# Designing an antibody Fv against a bacterial transcriptional repressor

The target is a bacterial transcriptional repressor, or possibly one domain of it: MLTKWRKLVLDVINSSEKPLNAEDIYRLNNFKPNLSTVYRALNYLEKKSYISSVSFDGGTKYYFSKDKHFHFLYCTNCGKIEVFEECMASELEKKIKSKFGYLITDHVFYFKGLCKKCRKEVKGNE

The starting Fv, numbered sequentially along each chain, is: VH: QVQLKQSGPGLVQPSQSLSITCTVSGFSLTNSFVHWVRQSPGKGLEWLGVIFLMGMTDYNTPFTSRLSINKDNSKSQVFFKMNSLQSNDTAIYYCARSQLQNFGVLDYWGQGTLVTVSA VL: DILLTQSPVILSVSPGERVSFSCRASQSVDDFLHWYQQRTNGSPRLLIKYASQSADGIPSRFSGSGSGTDFTLSINSVESEDIADYYCQQDEGEPTTFGAGTKLELK

Co-folded model of the target and the binder:
């Protein structure tokens, strides 16, 4: 059952063009409900498969709509996250299915690297 | 191995402040939450508050005006401070961990700090 | 706040017996109900999360069931090391709350 706050959190995630962490959602909702309630809503929504999540740094989870095929670029220097929608997963899934015999039910992937700004800083300091 | 080790005083005078340090090992404060729970004969187990990954906090409503939780990620320490203690604040105070995917689940607890507020 | 009522207050059993602990919530908590064991002079220890999921390292004799408002923790064959207080916790509503506990003792 989706309560008032769960519906609000889900609506914010579904309308976003970027993955959001719990604090983003809290700020976007003008600090309501309490941050603990935001986390409980996110845990519920993920457990019930309304949303998906990814973590790049081992700590902060970023949440996004289950209906969107978001893929991510993560800058290891500054933490910038960029979204791209180009997806080759169906081709890769066919190869994996053929090779390993798995029924593929979901995927989440991202690339780590240096964003344009951080690339300039690294090269400038070399 | 996950551990939470607590320090702090056992005897506190009325109207004084309580300070407890929870030193953690086997996990990082950058990816886990630390909650505070006290246990008293009158009220049993009572959740007091939590500190989040980036240092924000939530406190149980009755404690909002006198409770302060802070942390130092690099030292793996969480600091609990409660002001204006009275005799009904006599309890065992615990720090306890939860992880991102199980926010409300307190999977590891400190050894507890018995706090006695003299009458 | 959501009230958790645990019953009975005390369970007296012989070793090897099956025992069940009851926890009743004042409103639905879905499956956001967790169980803890606390031995004398010890800290709480997580046994069961989300009504029925065993925590890491918990003996298989412990099991949990229920959803909504009525929850049960069971030990299918009590051992002497199981002598403790047992608490339920809900984390559906804010704030999270605990039951008053059930004491397990040997006859």
């Amino acid at each position: 059952m989706l309560t008032k706050w769960r519906k609000l959190v889900l609506d914010v995630i579904n309308s976003s063009e970027k993955p959001l962490n719990a604090e983003d959602i809290y700020r976007l909702n003008n600090f309501k409900p309490n941050l603990s309630t935001v986390y409980r809503a996110l845990n519920y929504l993920e457990k019930k498969s309304y949303i998906s999540s990814v973590s790049f740094d081992g700590g902060t989870k970023y949440y996004f709509s289950k209906d969107k095929h978001f893929h991510f670029l993560y800058c290891t220097n500054c933490g910038k996250i960029e979204v791209f929608e180009e997806c080759m997963a169906s081709e890769l899934e066919k190869k994996i299915k053929s090779k390993f015999g798995y029924l593929i039910t979901d995927h989440v992937f991202y690339f780590k690297g240096l964003c344009k700004k951080c690339r300039k800083e690294v090269k400038g300091n070399e | 191995q996950v551990q939470l080790k607590q320090s702090g005083p056992g005897l506190v005078q009325p109207s004084q402040s309580l300070s407890i340090t929870c030193t953690v090992s086997g996990f990082s404060l950058t990816n886990s939450f630390v909650h505070w729970v006290r246990q008293s004969p009158g009220k049993g187990l009572e959740w007091l508050g939590v500190i989040f990954l980036m240092g924000m906090t939530d406190y149980n409503t009755p404690f909002t005006s006198r409770l302060s939780i802070n942390k130092d990620n690099s030292k793996s320490q969480v600091f609990f401070k409660m002001n204006s203690l009275q005799s009904n604040d006599t309890a065992i105070y615990y720090c306890a961990r939860s992880q991102l995917q199980n926010f409300g689940v307190l999977d590891y607890w400190g050894q507890g700090t018995l706090v006695t507020v003299s009458a | 706040d959501i009230l958790l009522t645990q019953s009975p207050v005390i369970l007296s059993v012989s070793p090897g017996e099956r025992v069940s602990f009851s926890c009743r919530a004042s409103q639905s908590v879905d499956d956001f109900l967790h169980w803890y064991q606390q031995r004398t002079n010890g800290s709480p220890r997580l046994l069961i999360k989300y009504a029925s999921q065993s925590a890491d390292g918990i003996p298989s004799r412990f099991s949990g069931s229920g959803s909504g408002t009525d929850f049960t923790l069971s030990i299918n064959s009590v051992e002497s090391e199981d002598i403790a207080d047992y608490y339920c916790q809900q984390d559906e509503g804010e704030p999270t709350t605990f039951g008053a506990g059930t004491k397990l003792e040997l006859k």

All structures and binding effects described here are predicted by computation, not measured.

## The CDR3 loops near target Arg40

What follows from changing heavy Gly104 to Leu and light Gly93 to Glu? Gly104 has no steady target contact, and Gly93 only grazes target Arg40. The predicted effect is negative, and no reliable binding mode emerges. Leucine may crowd CDR-H3 where glycine takes little room, but this variant cannot separate the two replacements.

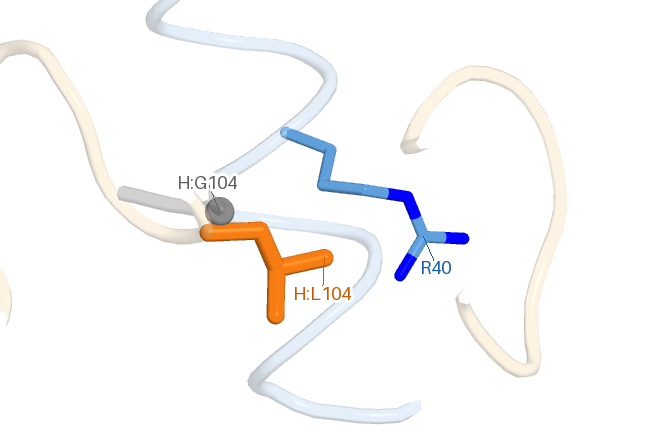
Heavy Gly104 to Leu near target Arg40, with the old side chain in gray, the new one in orange and target residues in blue. Only one of the repeated predictions is pictured each time, with dashes for its possible hydrogen bonds; some don't hold up in repeat predictions, and the text doesn't count them.

## CDR-H2 and outlying positions

How does the design respond to heavy Phe52 to Tyr with heavy Met56 to Thr? Phe52 rests against target Leu35, Ser36 and Tyr39, and Met56 against Glu23, Tyr26 and Leu35. The pair is predicted to diminish binding sharply, leaving the complex unresolved. Both replacements bring a hydroxyl to a largely nonpolar patch, and threonine also has less reach, so either could be responsible.

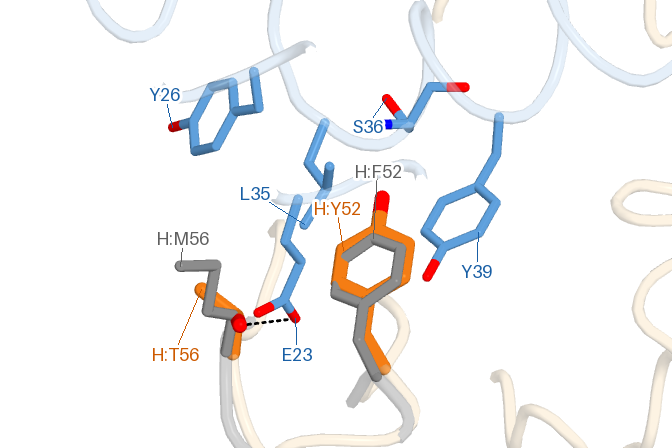
Heavy Phe52 to Tyr and Met56 to Thr, with target Glu23, Tyr26, Leu35, Ser36 and Tyr39.

What about heavy Asp58 to Leu with light Asp30 to Met? Asp58 hydrogen-bonds to the side chain and backbone of target Ser36, while Asp30 just brushes target Tyr44 and Lys48. This variant is predicted to be strongly deleterious, and its placement is uncertain. Leucine's side chain cannot accept hydrogen bonds, making position 58 the likelier cause.

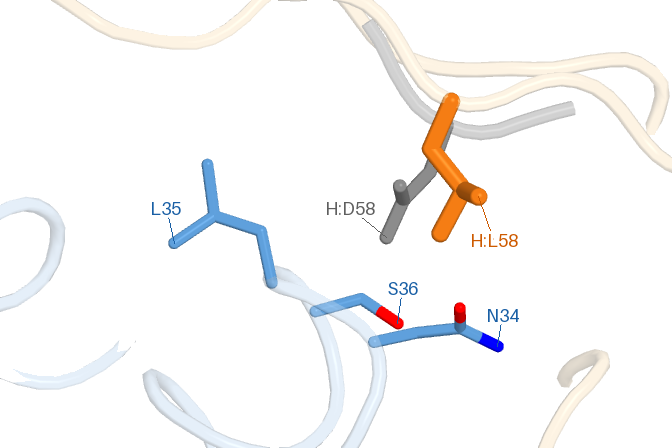
Heavy Asp58 to Leu beside target Asn34, Leu35 and Ser36.

What happens with heavy Asp58 to Pro, heavy Leu100 to Ala and light Gly93 to Ala together? Asp58 holds target Ser36, and Gly93 skims Arg40. Leu100 lies against target Lys61 and bonds to Asn43 through its own backbone. The predicted effect is severely negative, with no dependable model of the complex. Losing the carboxylate is again a plausible cause, though proline's rigidity and either alanine may contribute.

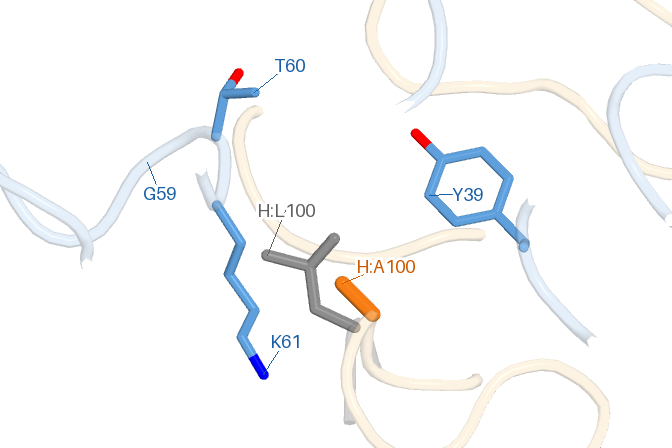
Heavy Leu100 to Ala with target Tyr39, Gly59, Thr60 and Lys61.

At the rim, what do heavy Leu53 to Phe and light Tyr50 to Arg do? The old residues make only glancing contact, with target Thr60 and Lys47 respectively. The variant is predicted to diminish binding and settles into no clear position. Arginine may be repelled by Lys47, or the phenyl ring may be too bulky for its site.

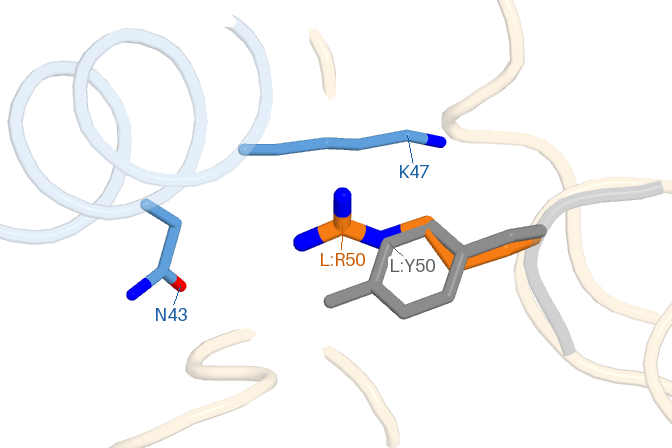
Light Tyr50 to Arg near target Asn43 and Lys47.

How does light Asp30 to Glu fare alone? The aspartate sits at the very edge of target Tyr44 and Lys48. The replacement is predicted to be neutral and is not kept. The longer side chain forms a salt bridge with target Arg6 and leans on Tyr44, while heavy Leu100 loses contact with target Lys61. These changes may offset each other, or an exposed salt bridge may simply be worth little.

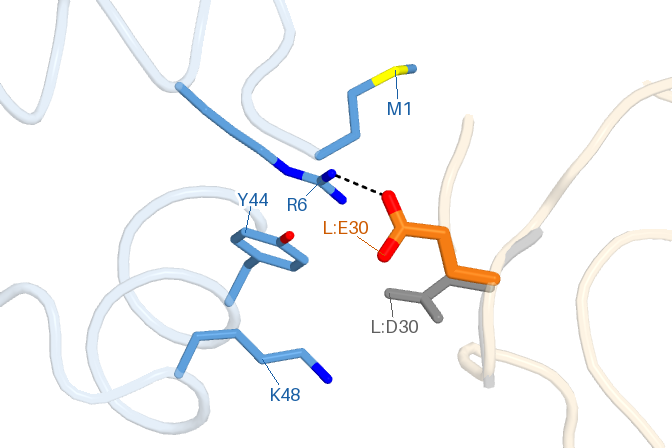
Light Asp30 to Glu among target Met1, Arg6, Tyr44 and Lys48.

What does heavy Phe52 to Leu do by itself? The ring covers target Leu35, Ser36 and Tyr39. The predicted effect is strongly negative, and the Fv cannot be placed with confidence. Being hydrophobic is apparently not enough here. Together with the tyrosine variant, this suggests a pocket that suits a flat aromatic ring without a hydroxyl.

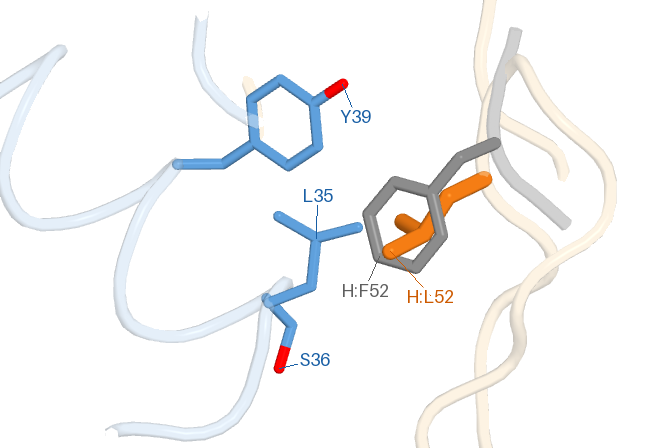
Heavy Phe52 to Leu against target Leu35, Ser36 and Tyr39.

## CDR-L3 and the patch around target Leu35

What comes of combining heavy Met56 to Leu, light Gly93 to Glu and light Pro95 to Ser? Met56 contacts target Glu23, Tyr26 and Leu35, Gly93 grazes Arg40, and Pro95 has no lasting contact. The combination is predicted to boost binding and becomes the baseline.

Leu56 keeps methionine's partners, and Ser95 lightly meets target Arg40. Glu93 lies against target Thr3 and Trp5, hydrogen-bonds to Thr3, and bonds to Arg40 through its own backbone. Nearby, light Glu92 gains a backbone bond to target Arg6, light Glu94 trades its Thr37 bond for contact with Trp5, and light Asp91 loses its Arg40 salt bridge. Heavy Asp58 also gains contact with target Asn34.

Removing proline may let CDR-L3 resettle against the target's N-terminus, though no single replacement can be credited. Glu93 is tolerated in this setting, which casts suspicion on heavy Leu104 in the first variant.

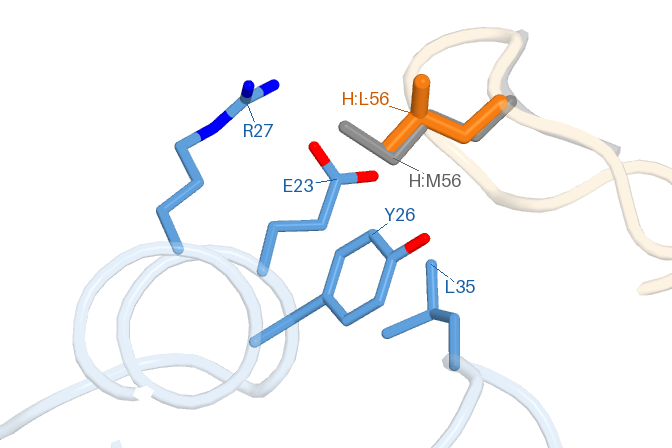
Heavy Met56 to Leu with target Glu23, Tyr26, Arg27 and Leu35.

On this baseline, what is the effect of light Glu94 to Trp? The glutamate lies along target Trp5 and hydrogen-bonds to it. Tryptophan is predicted to be highly deleterious, and no trustworthy complex results. The bulky indole probably fits poorly, and it cannot accept a hydrogen bond as the carboxylate does.

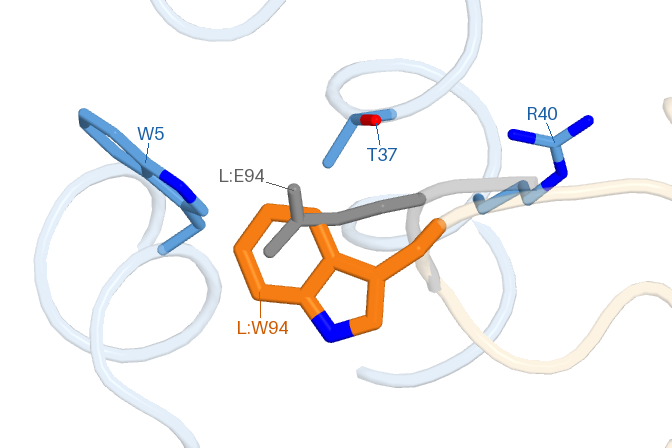
Light Glu94 to Trp near target Trp5, Thr37 and Arg40.

How do heavy Val50 to Ile, heavy Leu53 to Ile and light Thr96 to Phe act together? Val50 is marginally in contact with target Ser36, Leu53 now rests on Thr60, and Thr96 hydrogen-bonds to Arg40. The predicted effect is heavily negative, with the binding mode left undefined. Exchanging a small hydroxyl partner of Arg40 for a large ring is the likeliest cause, although the isoleucines are not tested separately.

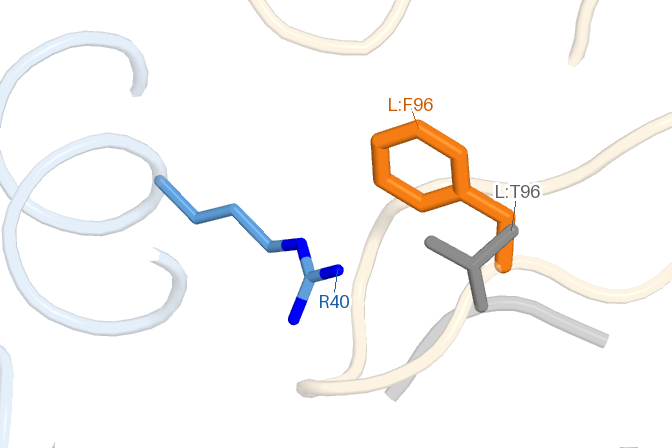
Light Thr96 to Phe beside target Arg40.

What if the heavy chain takes Leu56 to Ile, Gln101 to Asp and Phe103 to Asp? Leu56 meets target Glu23, Tyr26 and Leu35, Gln101 brushes Asn43 and Lys61, and Phe103 spans Ser36, Tyr39 and Arg40. This variant is predicted to diminish binding greatly and gives no convincing arrangement. Aspartate might seem to suit Arg40, but it probably cannot replace the ring's broad packing surface. The other two replacements may add to the loss.

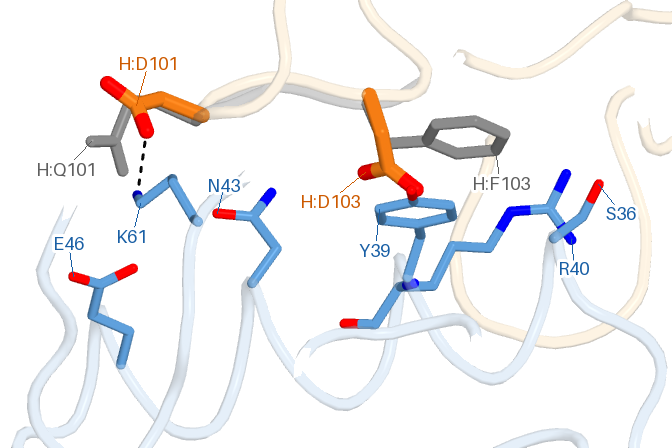
Heavy Phe103 to Asp and Gln101 to Asp, with target Ser36, Tyr39, Arg40, Asn43, Glu46 and Lys61.

## Around target Ser36, Arg6 and Glu23

What do heavy Met54 to Leu and heavy Asp58 to Asn bring? Met54 lies against target Glu23. Asp58 touches target Asn34 and hydrogen-bonds to the Ser36 side chain and the backbones of Leu35 and Ser36. The pair is predicted to be deleterious. Leu54 still meets Glu23, and Asn58 retains Asn34 and the Ser36 side chain, but the backbone bonds disappear. A neutral amide is probably a poorer partner than a carboxylate for the backbone NH groups at the start of this helix.

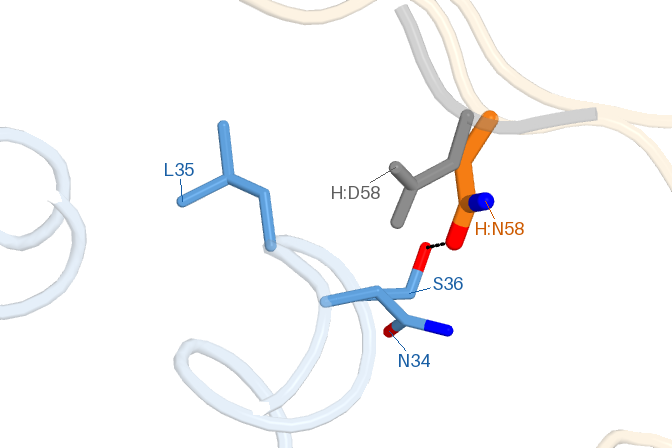
Heavy Asp58 to Asn with target Asn34, Leu35 and Ser36.

What results from light Glu92 to Phe? The glutamate forms a salt bridge with target Arg6 and also bonds to it through its own backbone. The predicted effect is positive, so this variant becomes the baseline. Phe92 preserves the backbone bond and lies against target Thr3 and Arg6, while light Asp30 takes over the salt bridge. The design likely gains packing surface while Arg6 still has a charged partner.

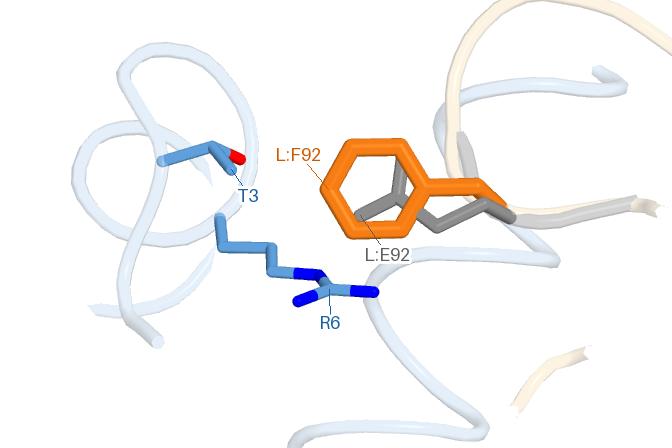
Light Glu92 to Phe with target Thr3 and Arg6.

How does heavy Phe33 to Leu with heavy Met54 to Glu turn out? Phe33 presses on target Tyr39, and Met54 on Glu23. The pair is predicted to be beneficial and is carried forward as the baseline. Leu33 makes no steady contact, but heavy Leu100 now packs against target Tyr39 and Lys61, perhaps using the freed space. Glu54 stays against Glu23 despite their like charges. The contacts do not fully explain the gain, and neither replacement is isolated.

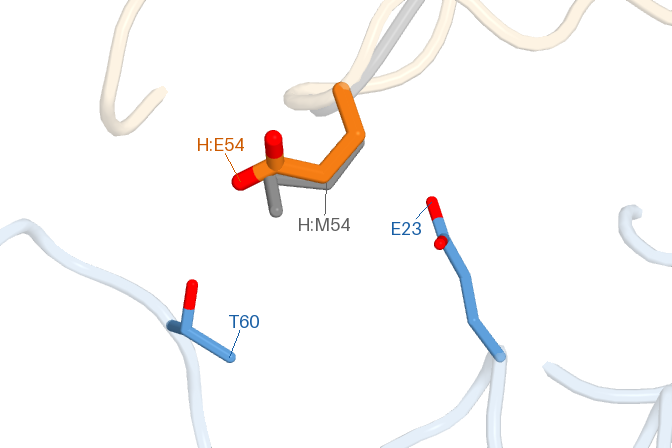
Heavy Met54 to Glu near target Glu23 and Thr60.

What does heavy Asp58 to Val do alone? The aspartate touches target Asn34 and Ser36 and maintains its hydrogen bonds to Leu35 and Ser36. Valine is predicted to diminish binding drastically. It packs against Leu35 and Ser36 but forms none of those bonds. Heavy Phe103 also loses a backbone bond to target Asn43, and light Asp30 its Arg6 salt bridge. Along with the leucine, proline and asparagine variants, this points to the carboxylate as an anchor for the wider interface.

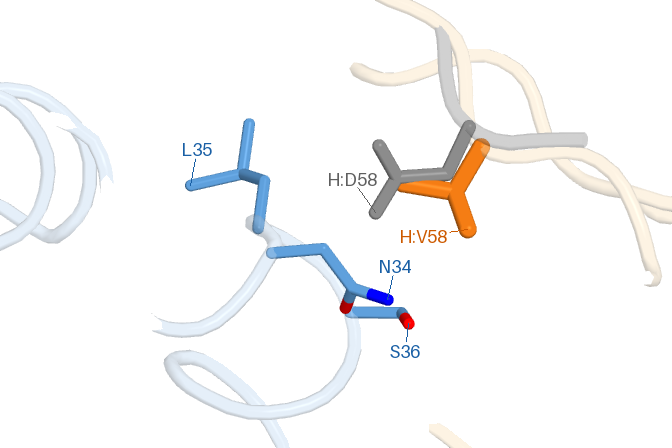
Heavy Asp58 to Val beside target Asn34, Leu35 and Ser36.

## The interface as a whole

The best design carries heavy Leu33, Glu54 and Leu56 with light Phe92, Glu93 and Ser95. It is predicted to bind far better than the starting Fv, and its interface is modelled with confidence.

Its sequence is: VH: QVQLKQSGPGLVQPSQSLSITCTVSGFSLTNSLVHWVRQSPGKGLEWLGVIFLEGLTDYNTPFTSRLSINKDNSKSQVFFKMNSLQSNDTAIYYCARSQLQNFGVLDYWGQGTLVTVSA VL: DILLTQSPVILSVSPGERVSFSCRASQSVDDFLHWYQQRTNGSPRLLIKYASQSADGIPSRFSGSGSGTDFTLSINSVESEDIADYYCQQDFEESTTFGAGTKLELK

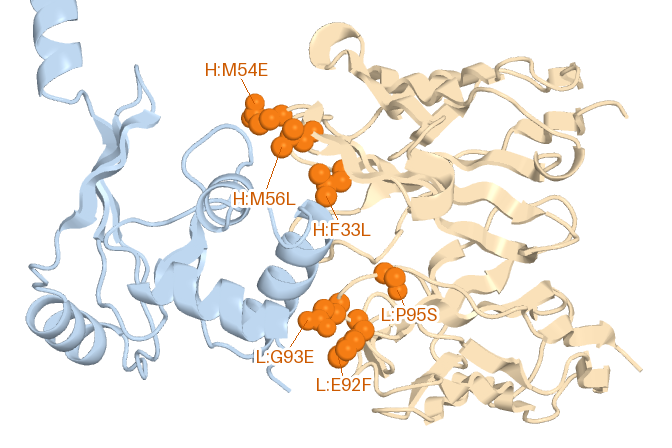
The final complex, with the target in pale blue, the binder in pale orange and side chains that differ from the start as orange spheres.

The predictions favor aspartate at heavy 58, facing the target's Leu35–Ser36 backbone, and phenylalanine at heavy 52 against Leu35, Ser36 and Tyr39. On the light chain, they favor phenylalanine at 92 over target Thr3 and Arg6, and glutamate at 94 beside Trp5.

Support is less direct for heavy Phe103 and Leu100 around target Tyr39, leucine or methionine at heavy 56, light Glu93 at the target's N-terminus, and light Thr96 beside Arg40. Light Asp30 and Asp31 complement target Arg6 and Lys47 at the rim.

The predictions argue against removing the heavy 58 carboxylate, losing the ring at heavy 52 or placing tryptophan at light 94. More tentatively, they disfavor hydroxyls in the Leu35 patch, an acid at heavy 103, bulk at heavy 104 or light 96, and positive charge facing target Lys47.